# Mutating a minibinder against a Pseudomonas LprI-like protein

The target is the lysozyme inhibitor LprI-like N-terminal domain-containing protein from Pseudomonas.

Target sequence: MCKPLLTAALLSLCAAQATLASAEGSTSTSDYSSAYSTCMDSNSSTTGMVSCAAAETKRQDARLNANYQAGMKTLEGDKRTALRDAQRLWIQFRDADCAIEAGLTGGTLDRINAQMCLLKATKVRADTLAVRFQPQDL

Starting binder: MTNDEVFERVIAKFGGDMSYSEAQVLLDDIAEDDDADPTDPESLARAFDAYSRENPDDIKKYRARR

In silico complex, binder last:
């Protein structure tokens, strides 16, 4: 029995698998609230959209802080201190990073983009801490 | 006194738009510096009241931000 089709070159698919090593999504994500969606559907002005996003940022901040508190209850010693330090650094980073948006073009979209930066950053941090400290909510 | 009342005291002092995450980290830092019990709202409130008397410029600086 000939094996002229030992194109073991098809094992080169291992290299193709390496090209599929795009960043895989995390296991935990959440949607923004239905209140945010309803608010944005009803508001097309800059002030209205900024208000919608600010309200959702407050809701995501509440999630974030609950997940941080769960971590502070779970961790002890140097790891508790590290979480507190990381949280302080994250707040400073968020504020500095999103402040770039506030004056980026000098146009009216800067206000929306700055608030959307805060919203996205806050939601992503809330999800990260949820995966880490509140796995039953996954 | 409840933990929520401590948070509202901090937020009221800093100007109402302070987030709970910001207030939480401040209270954790104050509790560490003053050896206050972070699980006791009365202890946290006393430590925060002392902090606010001793650091009026920190409050002004925060309130001046956008």
């Amino acid at each position: 029995m000939c094996k002229p089709l030992l194109t073991a070159a098809l094992l080169s698919l291992c290299a193709a698998q390496a090209t599929l090593a795009s960043a895989e999504g995390s296991t935990s994500t959440s949607d923004y609230s239905s209140a945010y969606s309803t608010c944005m559907d009803s508001n097309s002005s800059t002030t209205g959209m900024v208000s919608c996003a600010a309200a959702e940022t407050k809701r995501q901040d509440a999630r974030l802080n609950a997940n941080y508190q769960a971590g502070m209850k779970t961790l002890e010693g140097d790891k508790r201190t590290a979480l507190r330090d990381a949280q302080r650094l994250w707040i400073q980073f968020r504020d500095a990073d999103c402040a770039i948006e506030a004056g980026l073009t000098g146009g009216t979209l800067d206000r929306i983009n700055a608030q959307m930066c805060l919203l996205k950053a806050t939601k992503v941090r809330a999800d990260t801490l949820a995966v880490r400290f509140q796995p039953q909510d996954l | 006194m409840t933990n929520d009342e401590v948070f509202e005291r901090v937020i009221a002092k800093f100007g109402g738009d302070m987030s709970y995450s910001e207030a939480q980290v401040l209270l954790d830092d104050i509790a560490e510096d003053d050896d206050a019990d972070p699980t006791d709202p009365e202890s946290l409130a006393r430590a925060f009241d002392a902090y606010s008397r001793e650091n009026p410029d920190d409050i002004k600086k925060y309130r001046a931000r956008r």

All structures and binding outcomes here come from a prediction model, not from experiments.

## Along binder helix 2

Round 1 mutates the binder at three positions, F7Y, E22S and D28T, and the model finds it far less likely to bind than the starting design, our first baseline. In that baseline, F7 grazes target N65 and Q69, E22 forms a salt bridge with target R94, and D28 hydrogen-bonds to target Y68. The variant cannot be placed reliably, and no single mutation can be blamed.

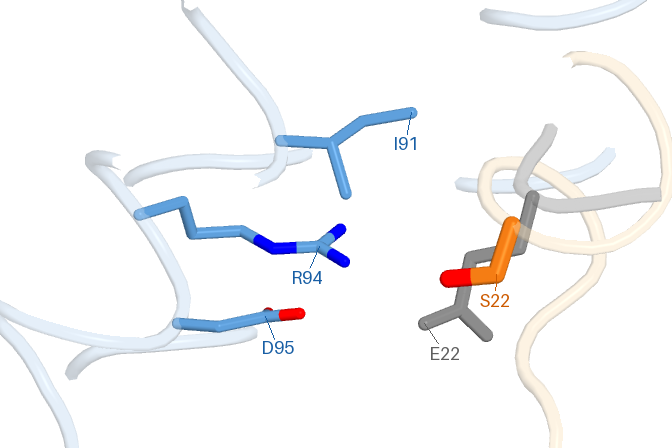
E22S near target I91, R94 and D95, with the old side chain in gray, the new one in orange and target residues in blue. Each close-up shows one of several predicted models, with close polar atoms joined by dashes; the text counts only contacts that most of the models share.

Round 2 combines E22Q, Q24R and D28M, which are predicted to be severely damaging. Binder Q24 normally lies against target N65 and Y68 and hydrogen-bonds to Q69. Replacing it while also removing the negative charges at 22 and 28 leaves the model unsure where the binder sits.

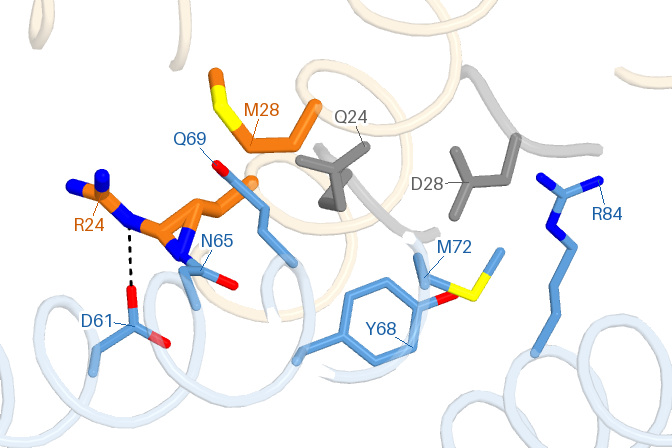
Q24R and D28M with target N65, Y68, Q69 and R84.

In round 3, S21L with Q24M is strongly disfavored by the calculation. Binder S21 hydrogen-bonds to target D61 through both backbone and side chain. The new hydrophobic side chains cannot reproduce the polar bonds of serine and glutamine, which may be why no dependable complex emerges.

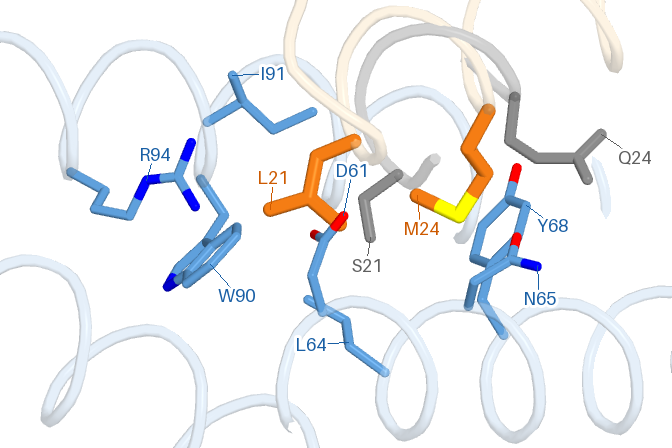
S21L and Q24M among target D61, L64, N65 and Y68.

Round 4 tests Q24R alone and is expected to give a much weaker binder, again without a trustworthy placement. Arginine can donate hydrogen bonds, but it is longer than glutamine and charged, so it may not fit against target N65, Y68 and Q69. This mutation is enough to cause a loss like that in round 2.

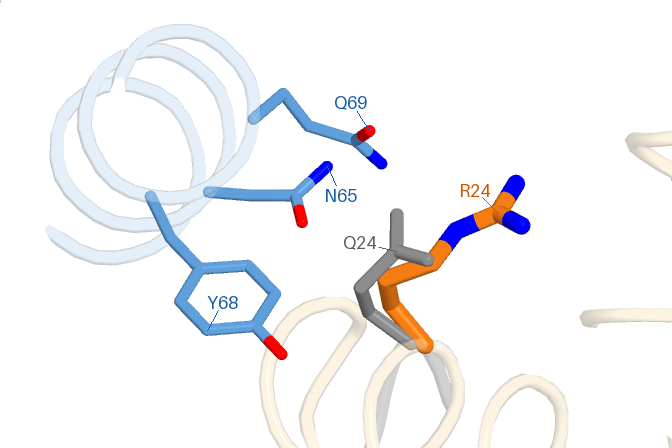
Q24R beside target N65, Y68 and Q69.

With Q24Y in round 5, the modelled interface deteriorates sharply. An aromatic ring might seem a natural partner for target Y68, yet the binding mode becomes uncertain. Position 24 appears to need glutamine's combination of moderate size and a polar tip. The starting design remains the baseline.

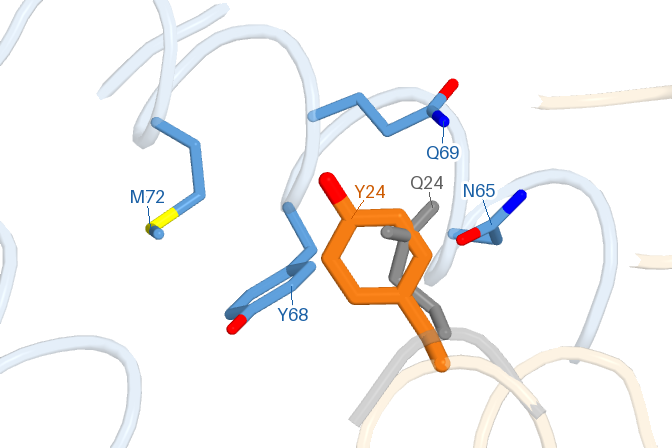
Q24Y with target N65, Y68, Q69 and M72.

## Around target D61

Round 6 makes S19L, in the loop before binder helix 2, and the mutation is predicted to be advantageous. Serine hydrogen-bonds to target D61, whereas leucine rests against both D61 and K58. Even charged residues have carbon stems that a hydrophobic neighbor can cover, and that packing seems to outweigh the lost bond. This design becomes the baseline.

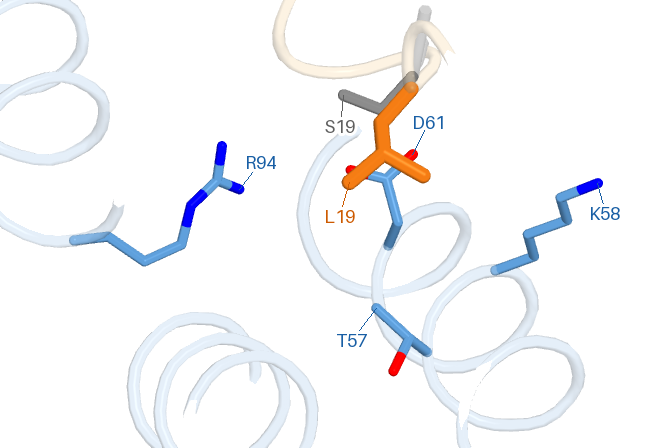
S19L near target T57, K58 and D61.

Round 7 brings S21I, E32K and R66Q, and the binder is less likely to bind, by the model. I21 keeps the backbone bond to target D61 and reaches L64, Y68 and Q87, but lacks serine's side-chain bond. K32 turns a salt bridge with target R84 into a meeting of like charges. Q66 gives up a salt bridge with target D95, though it also escapes the like charge of R94. Any of these losses could outweigh the added packing.

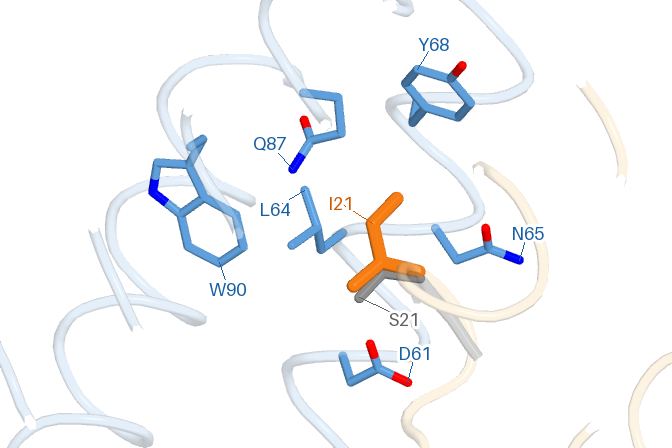
S21I with target D61, L64, Y68 and Q87.

S21Y, in round 8, is heavily disfavored by the calculation. The model no longer settles on a complex. Tyrosine has a hydroxyl, as serine does, but carries it at the end of a large ring, probably too far out to make the same bond to target D61.

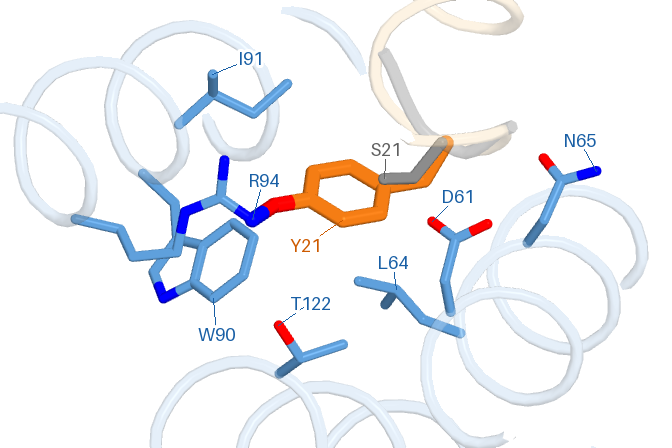
S21Y among target D61, L64, W90 and I91.

Round 9 tries S21R and is predicted to be very damaging. Although arginine could in principle pair with target D61, no reliable placement is found. Every replacement tried at binder position 21 is larger than serine and belongs to a disfavored design, suggesting a tight site suited to a short hydrogen-bond donor.

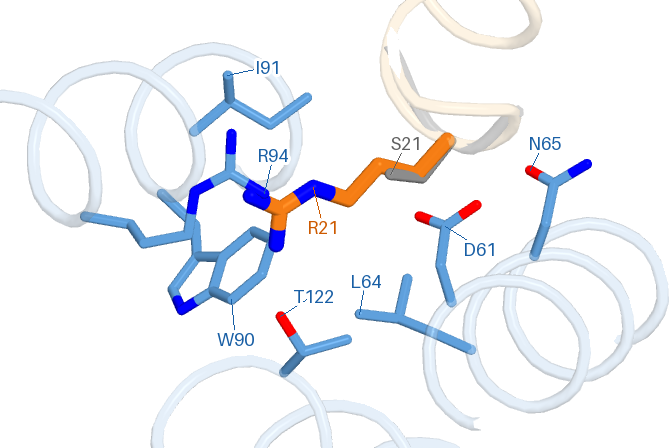
S21R, laid onto the earlier design's pose, with target D61, L64, W90 and R94.

## The side facing target I91

Round 10 introduces E22Y, and the expected result is a far weaker binder. Tyrosine keeps glutamate's contact with target I91 and removes a negative charge near D95, but it forfeits the salt bridge with R94. That bridge seems to matter more than the nearby repulsion, consistent with rounds 1 and 2, which also remove this charge.

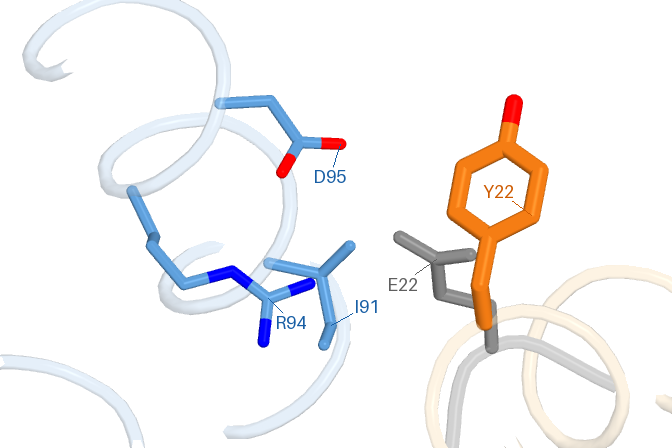
E22Y beside target I91, R94 and D95.

The modelled interface deteriorates with V25Y in round 11. Binder V25 nestles against target Q87, R88 and I91. Tyrosine retains the latter two and adds a hydrogen bond to Q92, but loses Q87. A compact side chain may simply fit better, although the contacts do not settle the matter. The S19L design is still the baseline.

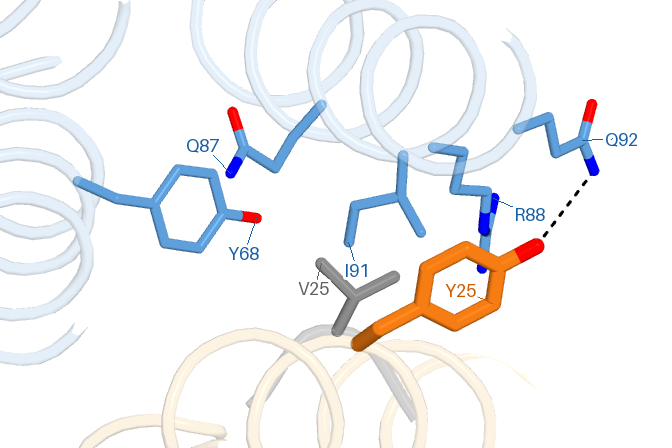
V25Y with target Q87, R88, I91 and Q92.

## Binder helices 1 and 4 and the loop before helix 2

Round 12 pairs N3D with K60R, and the model rates the binder more likely to bind. Neither position, in binder helices 1 and 4 respectively, touches the target consistently before or after. The contacts therefore do not explain the gain, and both mutations pass together into the baseline.

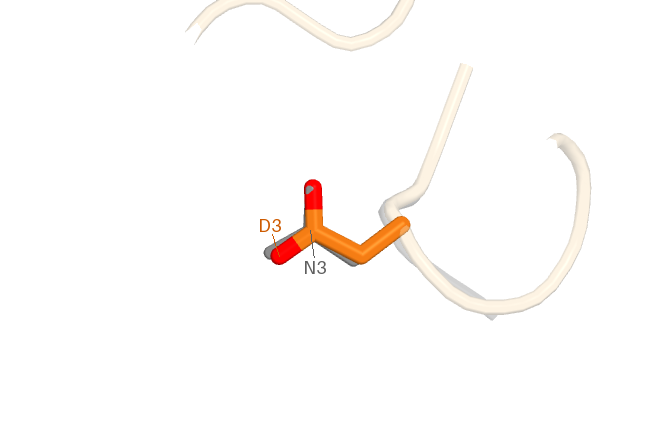
N3D, with no target residue close enough to be drawn.

In round 13, L19K is strongly disfavored by the calculation. Lysine still lies against target D61, but forms no salt bridge with it and loses leucine's contact with K58. Bringing a positive charge near that target lysine may be the problem. Leucine, which covers both residues without a charge, stays.

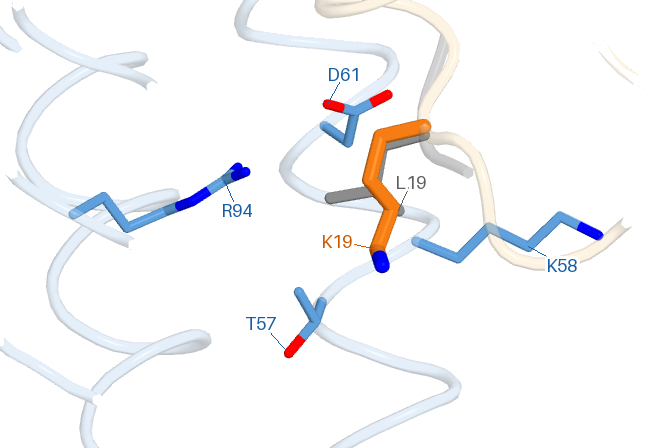
L19K near target T57, K58 and D61.

Round 14 combines F7V, G16P and Y20D, and the modelled interface improves. V7 drops phenylalanine's faint contact with target N65 and Q69, while P16 now brushes target K58 and may stiffen the binder loop. D20 keeps the backbone bond to target D61, despite bringing a like charge close to it. Binder S21 gains contact with N65, and Q24 trades hydrogen bonds to N65 and Q69 for packing against Q69. These mixed changes point to no single cause, and all three mutations join the baseline.

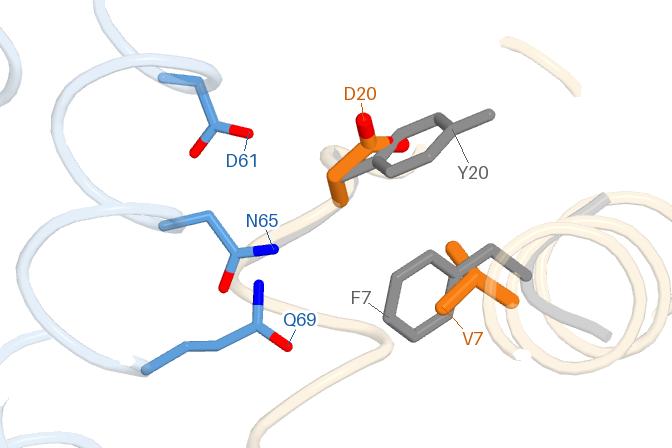
Y20D and F7V with target D61, N65 and Q69.

## Toward target R80, R84 and R88

D29E, in round 15, is expected to make a weaker binder. Aspartate in binder helix 2 forms salt bridges with target R84 and R88. Glutamate keeps the bridge to R88 but only leans against R84, and binder E32 loses its own packing there. The charge is unchanged, so the extra carbon probably puts it in a less useful place.

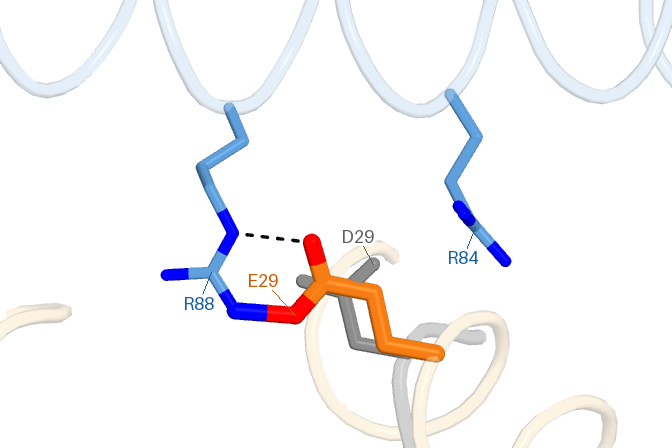
D29E with target R84 and R88.

Round 16 joins L19S to D29E, a pair predicted to be damaging. S19 recovers its hydrogen bond to target D61 at the expense of leucine's packing, and E29 again bridges to R88 but not R84. Both effects agree with earlier rounds, and the baseline keeps L19 and D29.

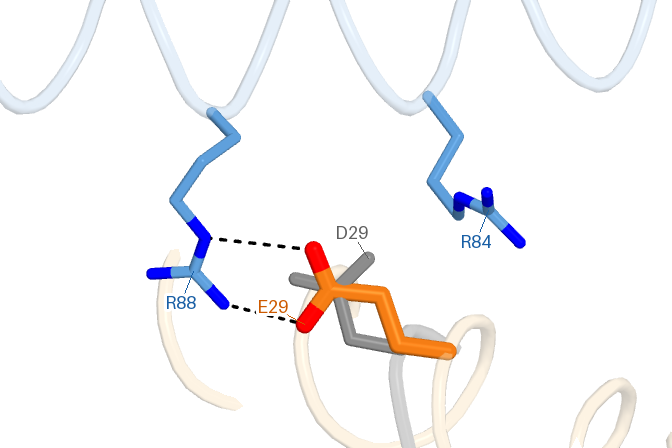
D29E, in the variant also carrying L19S, beside target R84 and R88.

Round 17 makes T39I, and the calculation favors it. Threonine in this binder loop has no lasting contact with the target, whereas isoleucine settles against target M72 and R80. Methionine and the carbon stem of arginine plausibly offer it a hydrophobic foothold. The interface shifts elsewhere too: binder D3 now touches target Q69 and forms a salt bridge with K73, while binder E22 loses contact with I91. The gain may partly reflect this rearrangement, and I39 enters the baseline.

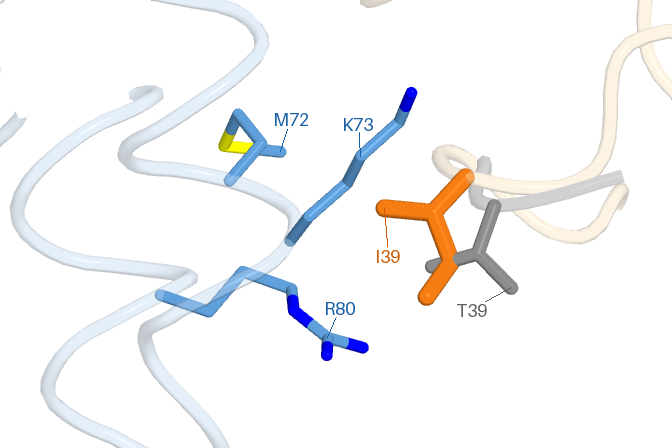
T39I with target M72, K73 and R80, the old binder laid onto the new pose.

## Around target N65, Y68 and Q69

With Q24S in round 18, the binder is less likely to bind, by the model. Serine still touches target Y68 and hydrogen-bonds to N65, but loses glutamine's bond to Q69. Farther away, binder I39 leaves M72 and R80, and binder E32 loses its salt bridge with R88. Since both smaller and larger residues do worse at 24, glutamine may help set how the whole binder sits.

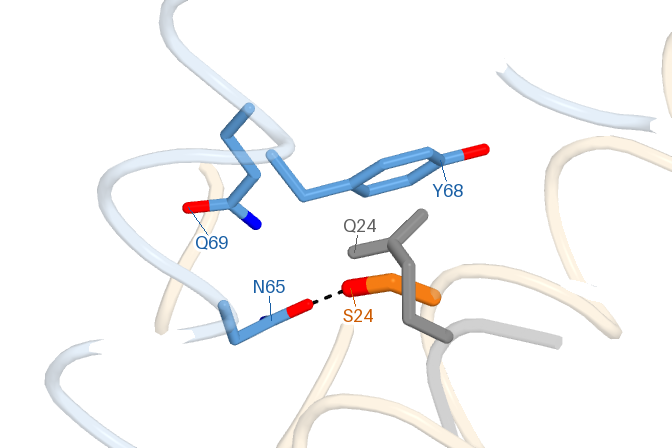
Q24S beside target N65, Y68 and Q69.

Round 19 combines Q24S, S43A and D58A, and the modelled interface deteriorates greatly. S24 now hydrogen-bonds to both target N65 and Q69, yet the binder loses its I39 contact with M72, its D3 contact with Q69 and its E32 bridge to R88. Binder positions 43 and 58, in helices 3 and 4, stay clear of the target before and after, so the contacts do not explain why the drop is larger than with Q24S alone.

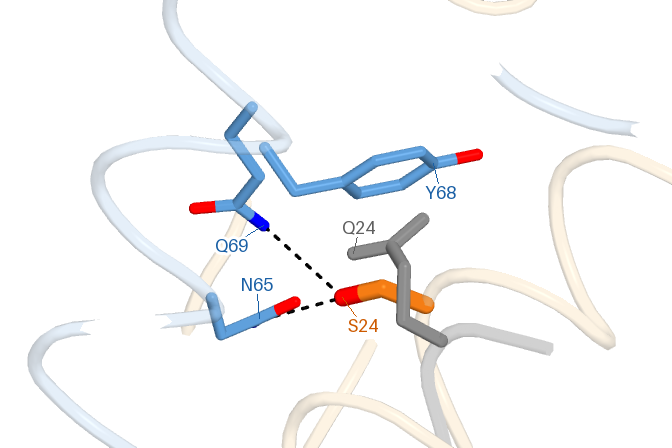
Q24S, in the variant also carrying S43A and D58A, with target N65, Y68 and Q69.

## What this target wants from a binder

The best design overall comes from round 17 and carries N3D, F7V, G16P, L19 from the S19L mutation, Y20D, T39I and K60R. It has a confidently modelled interface and is expected to be a much stronger binder than the starting design.

Final binder: MTDDEVVERVIAKFGPDMLDSEAQVLLDDIAEDDDADPIDPESLARAFDAYSRENPDDIRKYRARR

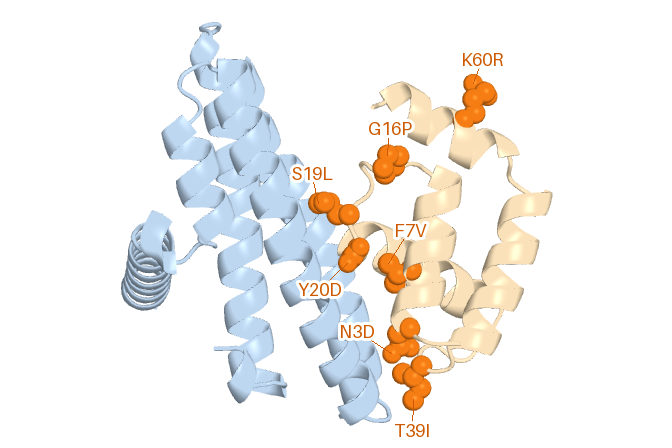
The whole final complex, with the target in pale blue, the binder in pale orange and side chains that differ from the start as orange spheres.

The predictions favor keeping the central contacts that binder helix 2 makes with the target's helices. These call for a small serine at 21 to hydrogen-bond with target D61, an acid at 22 for R94, glutamine at 24 against N65, Y68 and Q69, and a compact valine at 25 against I91. Acids at 28, 29 and 32 suit the region around target Y68, R84 and R88, with aspartate preferred to glutamate at 29. The evidence for 28 and 32 comes only from combined mutations.

The clearest predicted gains come from aliphatic side chains in the flanking binder loops: leucine at 19 over target K58 and D61, and isoleucine at 39 against M72 and R80. Binder D3, P16 and D20 also touch the target in the final model, but their individual worth is untested.

The calculations argue against larger residues at binder positions 21, 24 and 25, shortening Q24 to serine, removing the charge at 22, and placing lysine at 19 or, less certainly, at 32.